Interviewer: The target is rRNA methyltransferase 1, mitochondrial, from Passeriformes, possibly just one domain of it.

Target sequence: GSEILFGISPCSLALTQSRRDLFRLFLKQSSGPRRLVTSELVLQATARGVPVHHVPRRELDALCKGHVHQGVCLEASPLCYKSLEEDEQPDVGDEESTKRQLIWLVLEQIQDPMNLGALLRSAYFLGVDRVVTSQRNSCPLTPTVSKASAGVMEVFDVYSTDDLQSFLK

Starting binder: MRKFTEEELAEIEAFLEALMSNGPGKAYIIVPDPDDPDGKNTRTFELSNVSSDQVEEVIEFVRELMARLER

Folding the sequences together gives this model.
Amino acid sequence: GSEILFGISPCSLALTQSRRDLFRLFLKQSSGPRRLVTSELVLQATARGVPVHHVPRRELDALCKGHVHQGVCLEASPLCYKSLEEDEQPDVGDEESTKRQLIWLVLEQIQDPMNLGALLRSAYFLGVDRVVTSQRNSCPLTPTVSKASAGVMEVFDVYSTDDLQSFLK
Amino acid sequence: MRKFTEEELAEIEAFLEALMSNGPGKAYIIVPDPDDPDGKNTRTFELSNVSSDQVEEVIEFVRELMARLER
């Protein structure tokens, strides 16, 4: 499936990462003061082989369902929490180097995408390495969360588990 | 251990505000124990229901995070 990222920071960071399949970049048709920002986005998309479409504002409004897009939308595959259980099964059996030198933020639940975004942004700035939360009670990693995190969600390792209590022990 | 910049203090405040607004769930920070030469032990700080007494524990957590940058 695909979803629509919106906003300069989420789209730019997604373009620089390998965390999503990237399908199409949409930019507002414009000769306005944002040409330098759009030129950088075009360079990033071109380097990845991502088609760039210049479209009227009304098309961006429709793609983003009325969210503030800043003249930029990116169609990409969804991000999902990384399962802590699956990530603990190493490809080659190397368990010892994982987790013990890391700073983790543990959230028992988080339902509000604006709060999740804000926490991710601040945690990343403060040097937290990874986030883990309960699989059942956390909001999905939507484009709204990415926008609220100023795009940090695109570069941050975020995990889920169905047994958070075992992780805390 | 250096003093926090204005930007760092603003991010700590934003972090605390987001935690306090999160509703009923608990939050924890887990850091490597700096007193463990083998690197196997961790410290866990519970951040939920932050009171005036717990603000200093959050500040100590942030200081330990920043000390990591000096090593």
């Amino acid at each position: 499936g695909s979803e629509i990222l919106f906003g300069i920071s989420p789209c730019s960071l997604a373009l620089t990462q390998s965390r999503r399949d990237l399908f199409r970049l949409f930019l507002k048709q414009s000769s306005g003061p944002r040409r330098l920002v759009t030129s950088e986005l075009v360079l990033q998309a071109t380097a990845r082989g991502v088609p760039v479409h210049h479209v009227p504002r009304r098309e961006l409004d429709a793609l983003c369902k009325g969210h503030v897009h800043q003249g930029v939308c990116l169609e990409a595959s969804p991000l999902c929490y990384k399962s802590l259980e699956e990530d603990e099964q190493p490809d080659v059996g190397d368990e010892e180097s994982t987790k013990r030198q890391l700073i983790w933020l543990v959230l028992e639940q988080i339902q509000d995408p604006m709060n999740l975004g804000a926490l991710l942004r601040s945690a990343y700035f403060l040097g937290v390495d990874r986030v883990v939360t309960s699989q059942r009670n956390s909001c999905p990693l939507t484009p709204t969360v990415s926008k609220a995190s100023a795009g940090v969600m695109e570069v941050f390792d975020v995990y889920s588990t169905d047994d958070l209590q075992s992780f805390l022990k | 251990m250096r003093k926090f910049t204005e930007e760092e203090l603003a991010e700590i405040e934003a972090f605390l505000e987001a935690l306090m607004s999160n509703g009923p769930g608990k939050a924890y920070i887990i850091v490597p124990d700096p007193d463990d030469p083998d690197g196997k032990n961790t410290r866990t700080f519970e951040l939920s229901n932050v009171s005036s007494d717990q603000v200093e524990e959050v500040i100590e957590f942030v200081r330990e995070l920043m000390a990591r940058l000096e090593r």

Designer: Every structure and outcome here is a model's prediction, not an experimental measurement.

Interviewer: In the first trial, what do the binder mutations E11->H and N22->S do to the strength of the complex?

Designer: They are predicted to strengthen it, and both carry forward. In the binder's first helix, H11 gives up a salt bridge to target R121 but lies against R121, S122, F125 and L126, still hydrogen bonding to S122. In the following loop, S22 trades target Q109 and I110 for a hydrogen bond to N115. Histidine's flat, polar ring may suit this partly greasy patch, though either mutation could be responsible.

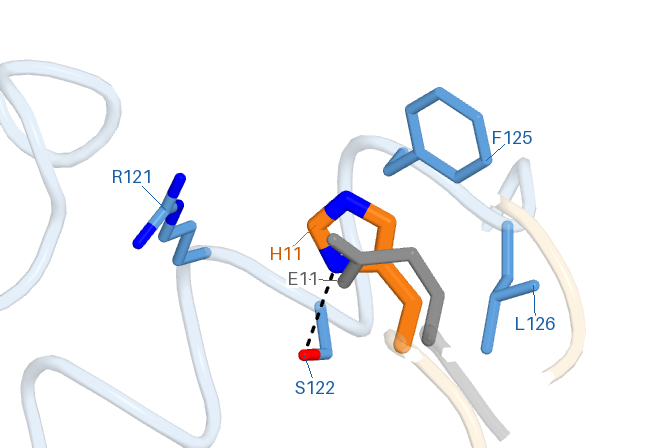
E11->H beside target R121, S122, F125 and L126, with the old side chain gray, the new one orange and the target blue. Dashes in these pictures mark polar contacts in a single prediction; some don't hold up in repeat predictions, and the text doesn't count them.

Interviewer: If A18->Q, S22->Q and Y28->W were made, would binding suffer?

Designer: Yes, predicted binding falls below the best design so far. On the binder's first strand, W28 reaches further, to target E108 and L164, while Q18 keeps alanine's partners. But Q22 loses the bond to target N115, suggesting that a short side chain fits that loop better.

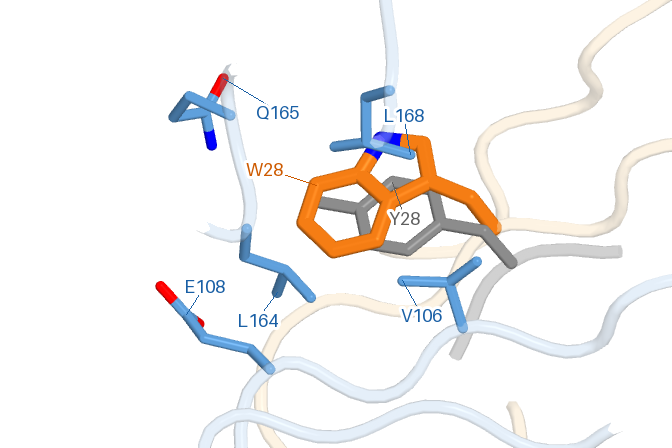
Y28->W with target V106, E108, L164, Q165 and L168.

Interviewer: How would binding shift with H11->E, F15->M and K26->R?

Designer: It would likely weaken. E11 regains its salt bridge to target R121, M15 exchanges target L105 for A123, and R26 keeps the backbone pairing with target E108. The contacts offer no clear explanation, but restoring the salt bridge isn't enough.

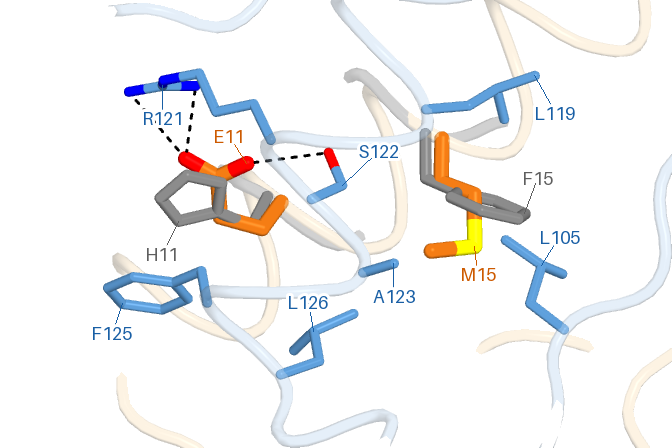
H11->E and F15->M with target L105, L119, R121, S122, A123, F125 and L126.

Interviewer: Is I30->V with M66->R an upgrade or a downgrade?

Designer: A predicted upgrade, and both stay. In the binder's second helix, M66 only grazed target L126, whereas R66 forms a salt bridge with D129 and a hydrogen bond to the G127 backbone. The smaller V30 loses target V106 but retains W104 and F167. Arginine's new polar contacts seem the likelier cause, though they aren't tested alone.

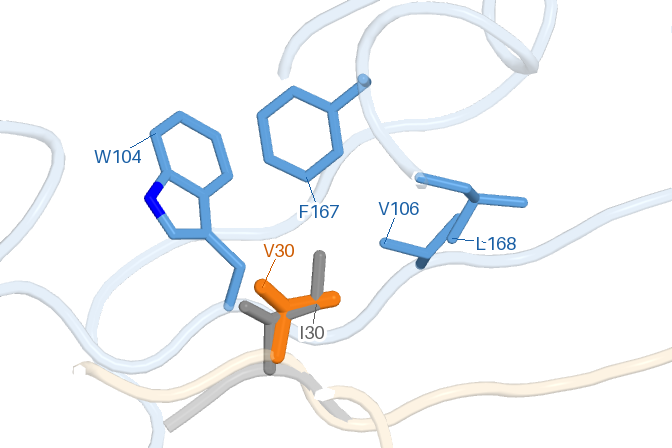
I30->V with target W104, V106, F167 and L168.

Interviewer: What do F15->Y and S21->Y do to the complex?

Designer: They weaken it sharply in the prediction. Y15 loses target L105, and nearby binder H11 loses contacts with target S122 and L126. Y21 only preserves a backbone bond to target N115. The added hydroxyl at 15 may sit poorly among leucines, or the bulk at 21 may disturb the helix.

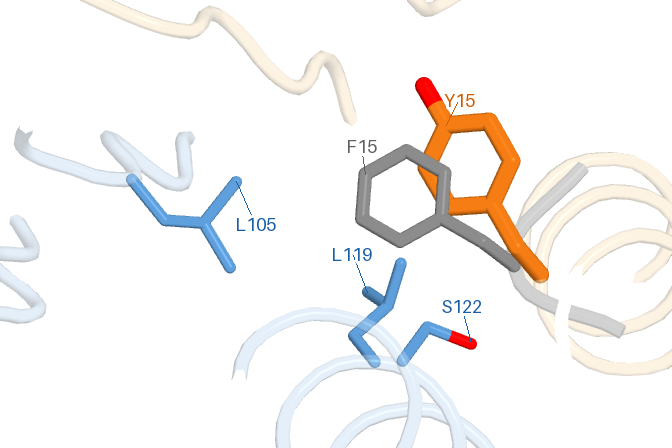
F15->Y with target L105, L119 and S122.

Interviewer: Would binding suffer with F15->L and R66->H?

Designer: No, it is expected to hold steady, so the best design so far stands. L15 merely brushes the target. H66 loses the salt bridge to target D129 but keeps the G127 bond and rests on I103. Extra packing from binder L19, V62 and L65 may compensate.

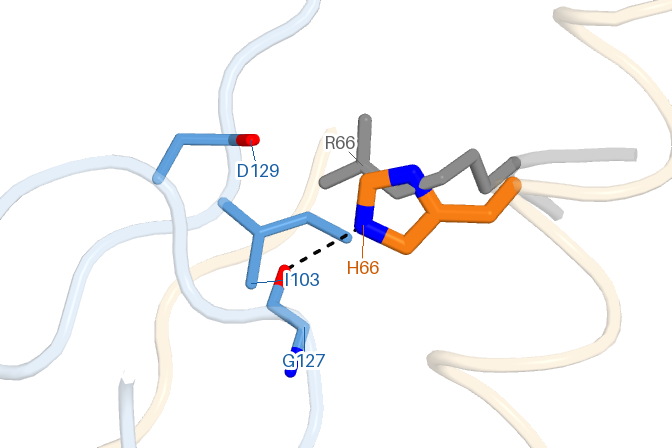
R66->H with target I103, G127 and D129.

Interviewer: How would binding shift with A27->F and P32->T?

Designer: It would probably weaken. Both lie on the first strand. F27 reaches target L107, and T32 leaves target R100 and Q101 to hydrogen bond with L102 and W104. Meanwhile binder S22, P24 and V31 lose contacts, so losing the rigid proline or adding the ring may displace the strand.

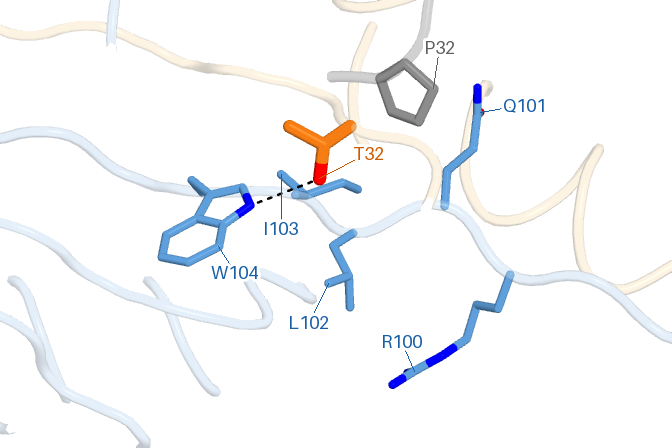
P32->T with target R100, Q101, L102, I103 and W104.

Interviewer: Is E8->R with S21->D an upgrade or a downgrade?

Designer: A downgrade, by prediction. R8 adds target L126 to its contact with F125, and D21 keeps the backbone bond to target N115, so the contacts don't explain it. Unfavorable charge is a possibility.

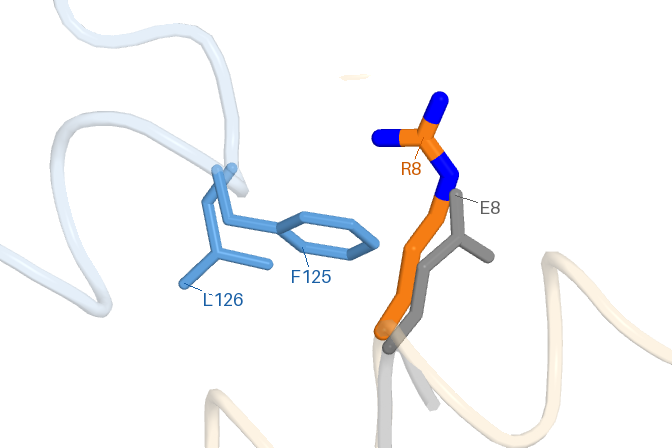
E8->R with target F125 and L126.

Interviewer: What do E8->I, K26->E and A27->S do to the complex?

Designer: Modelled binding drops steeply. I8 still touches target F125, and S27, like alanine, makes little contact. E26 retains its backbone pairing but puts a negative charge near target E108. Repulsion could explain why binder Y28 loses its hydrogen bond to that glutamate, and binder V30 also slips off target F167.

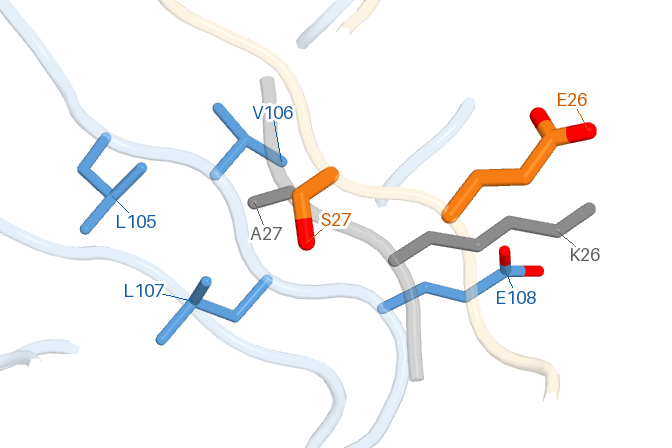
K26->E and A27->S with target L105, V106, L107 and E108.

Interviewer: Would binding suffer with F15->M, S21->A and E70->R?

Designer: No, the prediction is about level, and they aren't kept. M15 loses target L105 but still covers L119 and S122. A21 maintains the bond to target N115, which needs only its backbone. Near the binder's tail, neither E70 nor R70 finds a lasting partner.

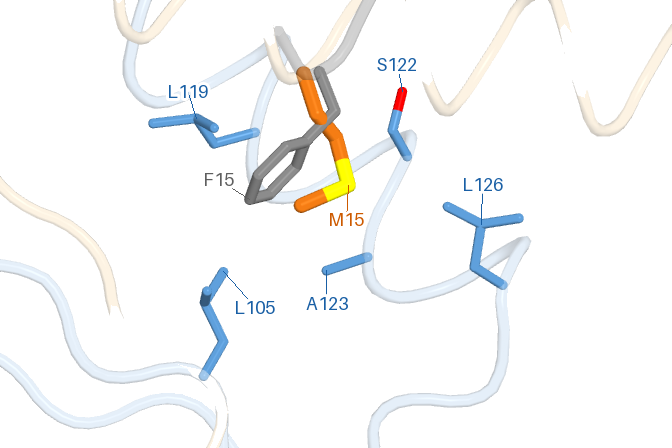
F15->M with target L105, L119, S122, A123 and L126.

Interviewer: How would binding shift with L19->I, T42->K and E70->R?

Designer: It probably wouldn't. I19 sits more firmly on target L119, and K42, on the second strand, bonds to the target's F167 backbone, while R70 stays free. These additions seem too peripheral to matter, and none is retained.

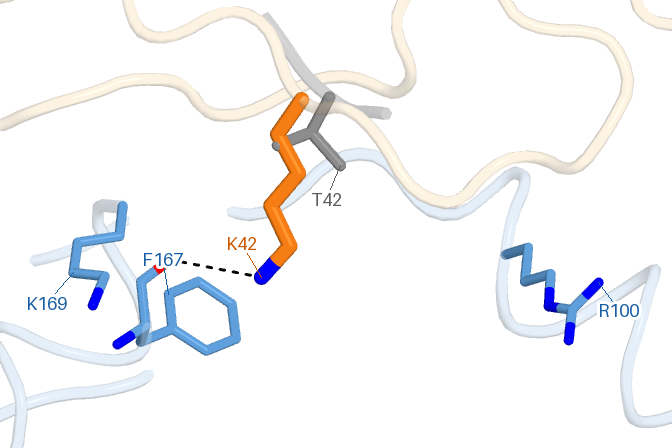
T42->K with target R100, F167 and K169.

Interviewer: Is F15->Q with Y28->M an upgrade or a downgrade?

Designer: A large predicted downgrade. Q15 abandons target L105, L119 and S122 for A118, and binder E7 and H11 lose contacts too. M28 still touches target V106 and L168 but cannot reproduce tyrosine's hydrogen bond to E108. A polar amide at the hydrophobic position 15 is my main suspect.

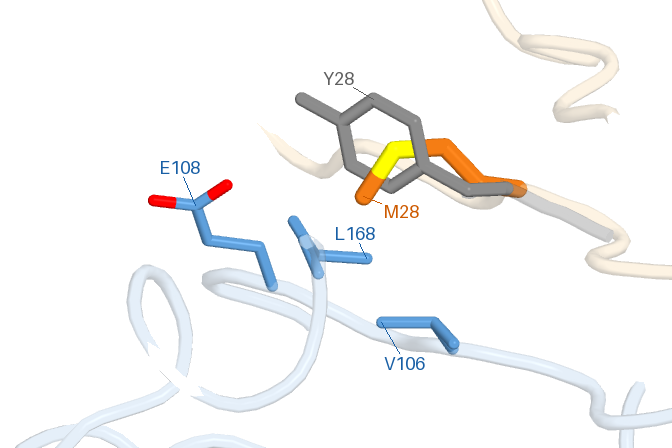
Y28->M with target V106, E108 and L168.

Interviewer: What do A18->L, I29->F and T44->D do to the complex?

Designer: They are computed to weaken it greatly. L18 gains target A118 and F29 gains target V128, while D44, like threonine, skims target L168. Yet binder E7 leaves target F125, and H11 loses contacts with target S122. The bigger side chains may wedge the first helix away.

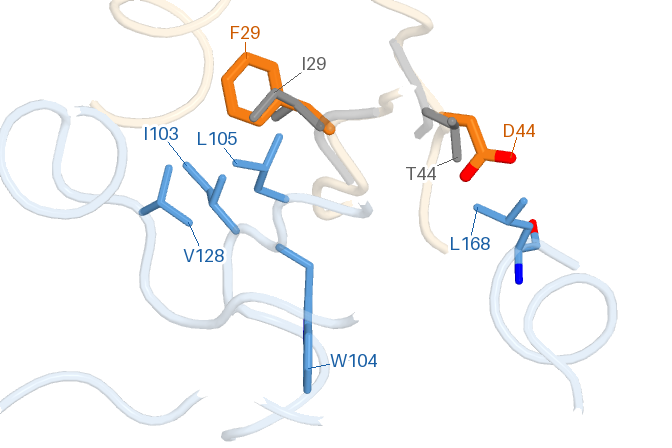
I29->F and T44->D with target I103, W104, L105, V128 and L168.

Interviewer: Would binding suffer with A27->Y, V62->I and L69->Q?

Designer: No, it should hold in the model, leaving the best design so far unchanged. Y27 gains target L107, offset perhaps by losses at binder A18, P24 and Y28. I62 stays on target I103, and Q69 remains marginal. A ring seems tolerable at 27, which points toward P32->T in the earlier decline.

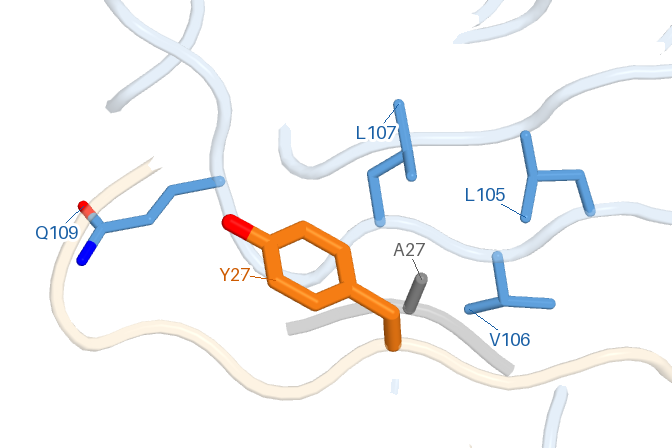
A27->Y with target L105, V106, L107 and Q109.

Interviewer: How would binding shift with F15->M, R66->Q and E70->R?

Designer: It would probably strengthen, and all three carry forward. M15 again covers target L119 and S122. Q66 keeps the bond to target G127 and settles against I103, while R70 takes over the salt bridge to D129. R70 had no partner while 66 was arginine, so these mutations may cooperate, with glutamine freeing the aspartate.

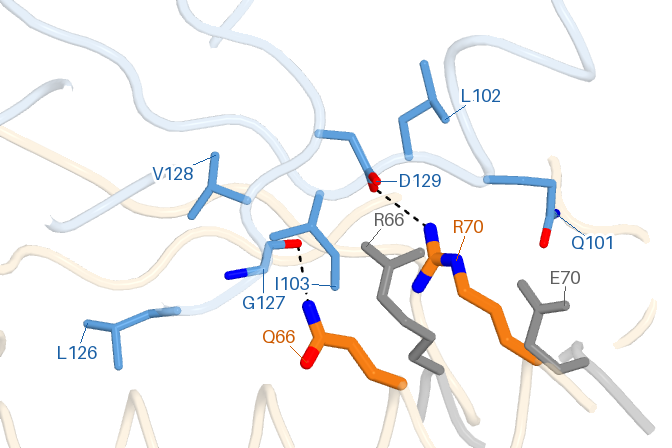
R66->Q and E70->R with target Q101, L102, I103, L126, G127, V128 and D129.

Interviewer: Is K26->R with T42->K and Q54->E an upgrade or a downgrade?

Designer: Neither; it's a predicted sideways move and isn't adopted. R26 has lysine's charge and the same backbone pairing with target E108. K42 only grazes target F167, and position 54 has no lasting target contact either way.

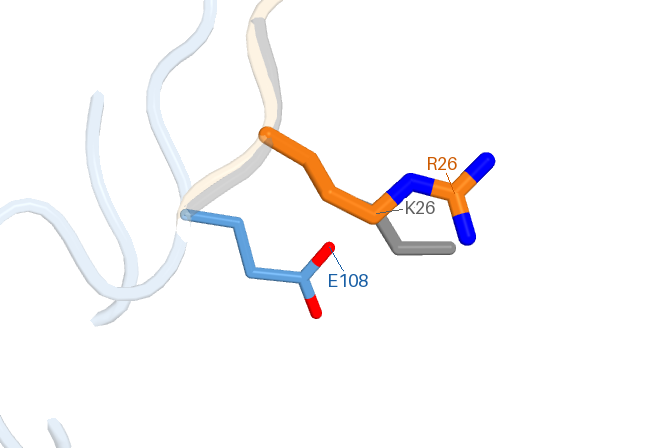
K26->R with target E108.

Interviewer: What do K26->R, T42->K and T44->I do to the complex?

Designer: Nothing notable in the prediction, so they are set aside. R26 pairs as before, K42 bonds to the target's F167 backbone, and I44 leans on target L168. Extra contacts from the second strand again seem to buy little.

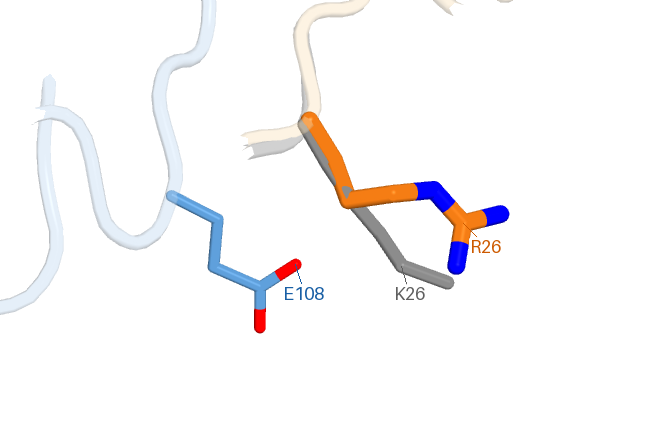
K26->R with target E108.

Interviewer: Which design is best overall?

Designer: The one carrying E11->H, F15->M, N22->S, I30->V, M66->Q and E70->R. It is predicted to bind far better than the start, with a confidently modelled interface.

Final binder: MRKFTEEELAHIEAMLEALMSSGPGKAYIVVPDPDDPDGKNTRTFELSNVSSDQVEEVIEFVRELQARLRR

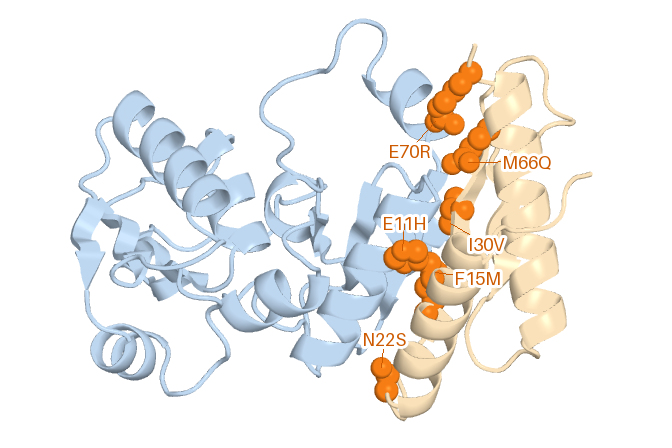
The final complex, with the target pale blue, the binder pale orange and side chains that differ from the start as orange spheres.

Interviewer: What does this target want from a binder?

Designer: The predictions favor a helix lying along target N115 to L126, with histidine at binder 11, a nonpolar residue such as methionine or phenylalanine at 15, alanine at 18 and serine at 22. They favor a strand whose backbone at 26, 28 and 30 pairs with target E108, V106 and W104, keeping a positive residue at 26, tyrosine at 28, modest hydrophobics at 29 and 30, and proline at 32. Near the binder's end, they favor a hydrogen bond donor at 66 for target G127 and an arginine that reaches D129, best placed at 70.

They lean against polar groups at 15, an acid at 26 and added bulk at 18, 21 or 29, although each of those came with other mutations. More contacts alone don't earn better predicted binding, especially when the first helix loses its hold.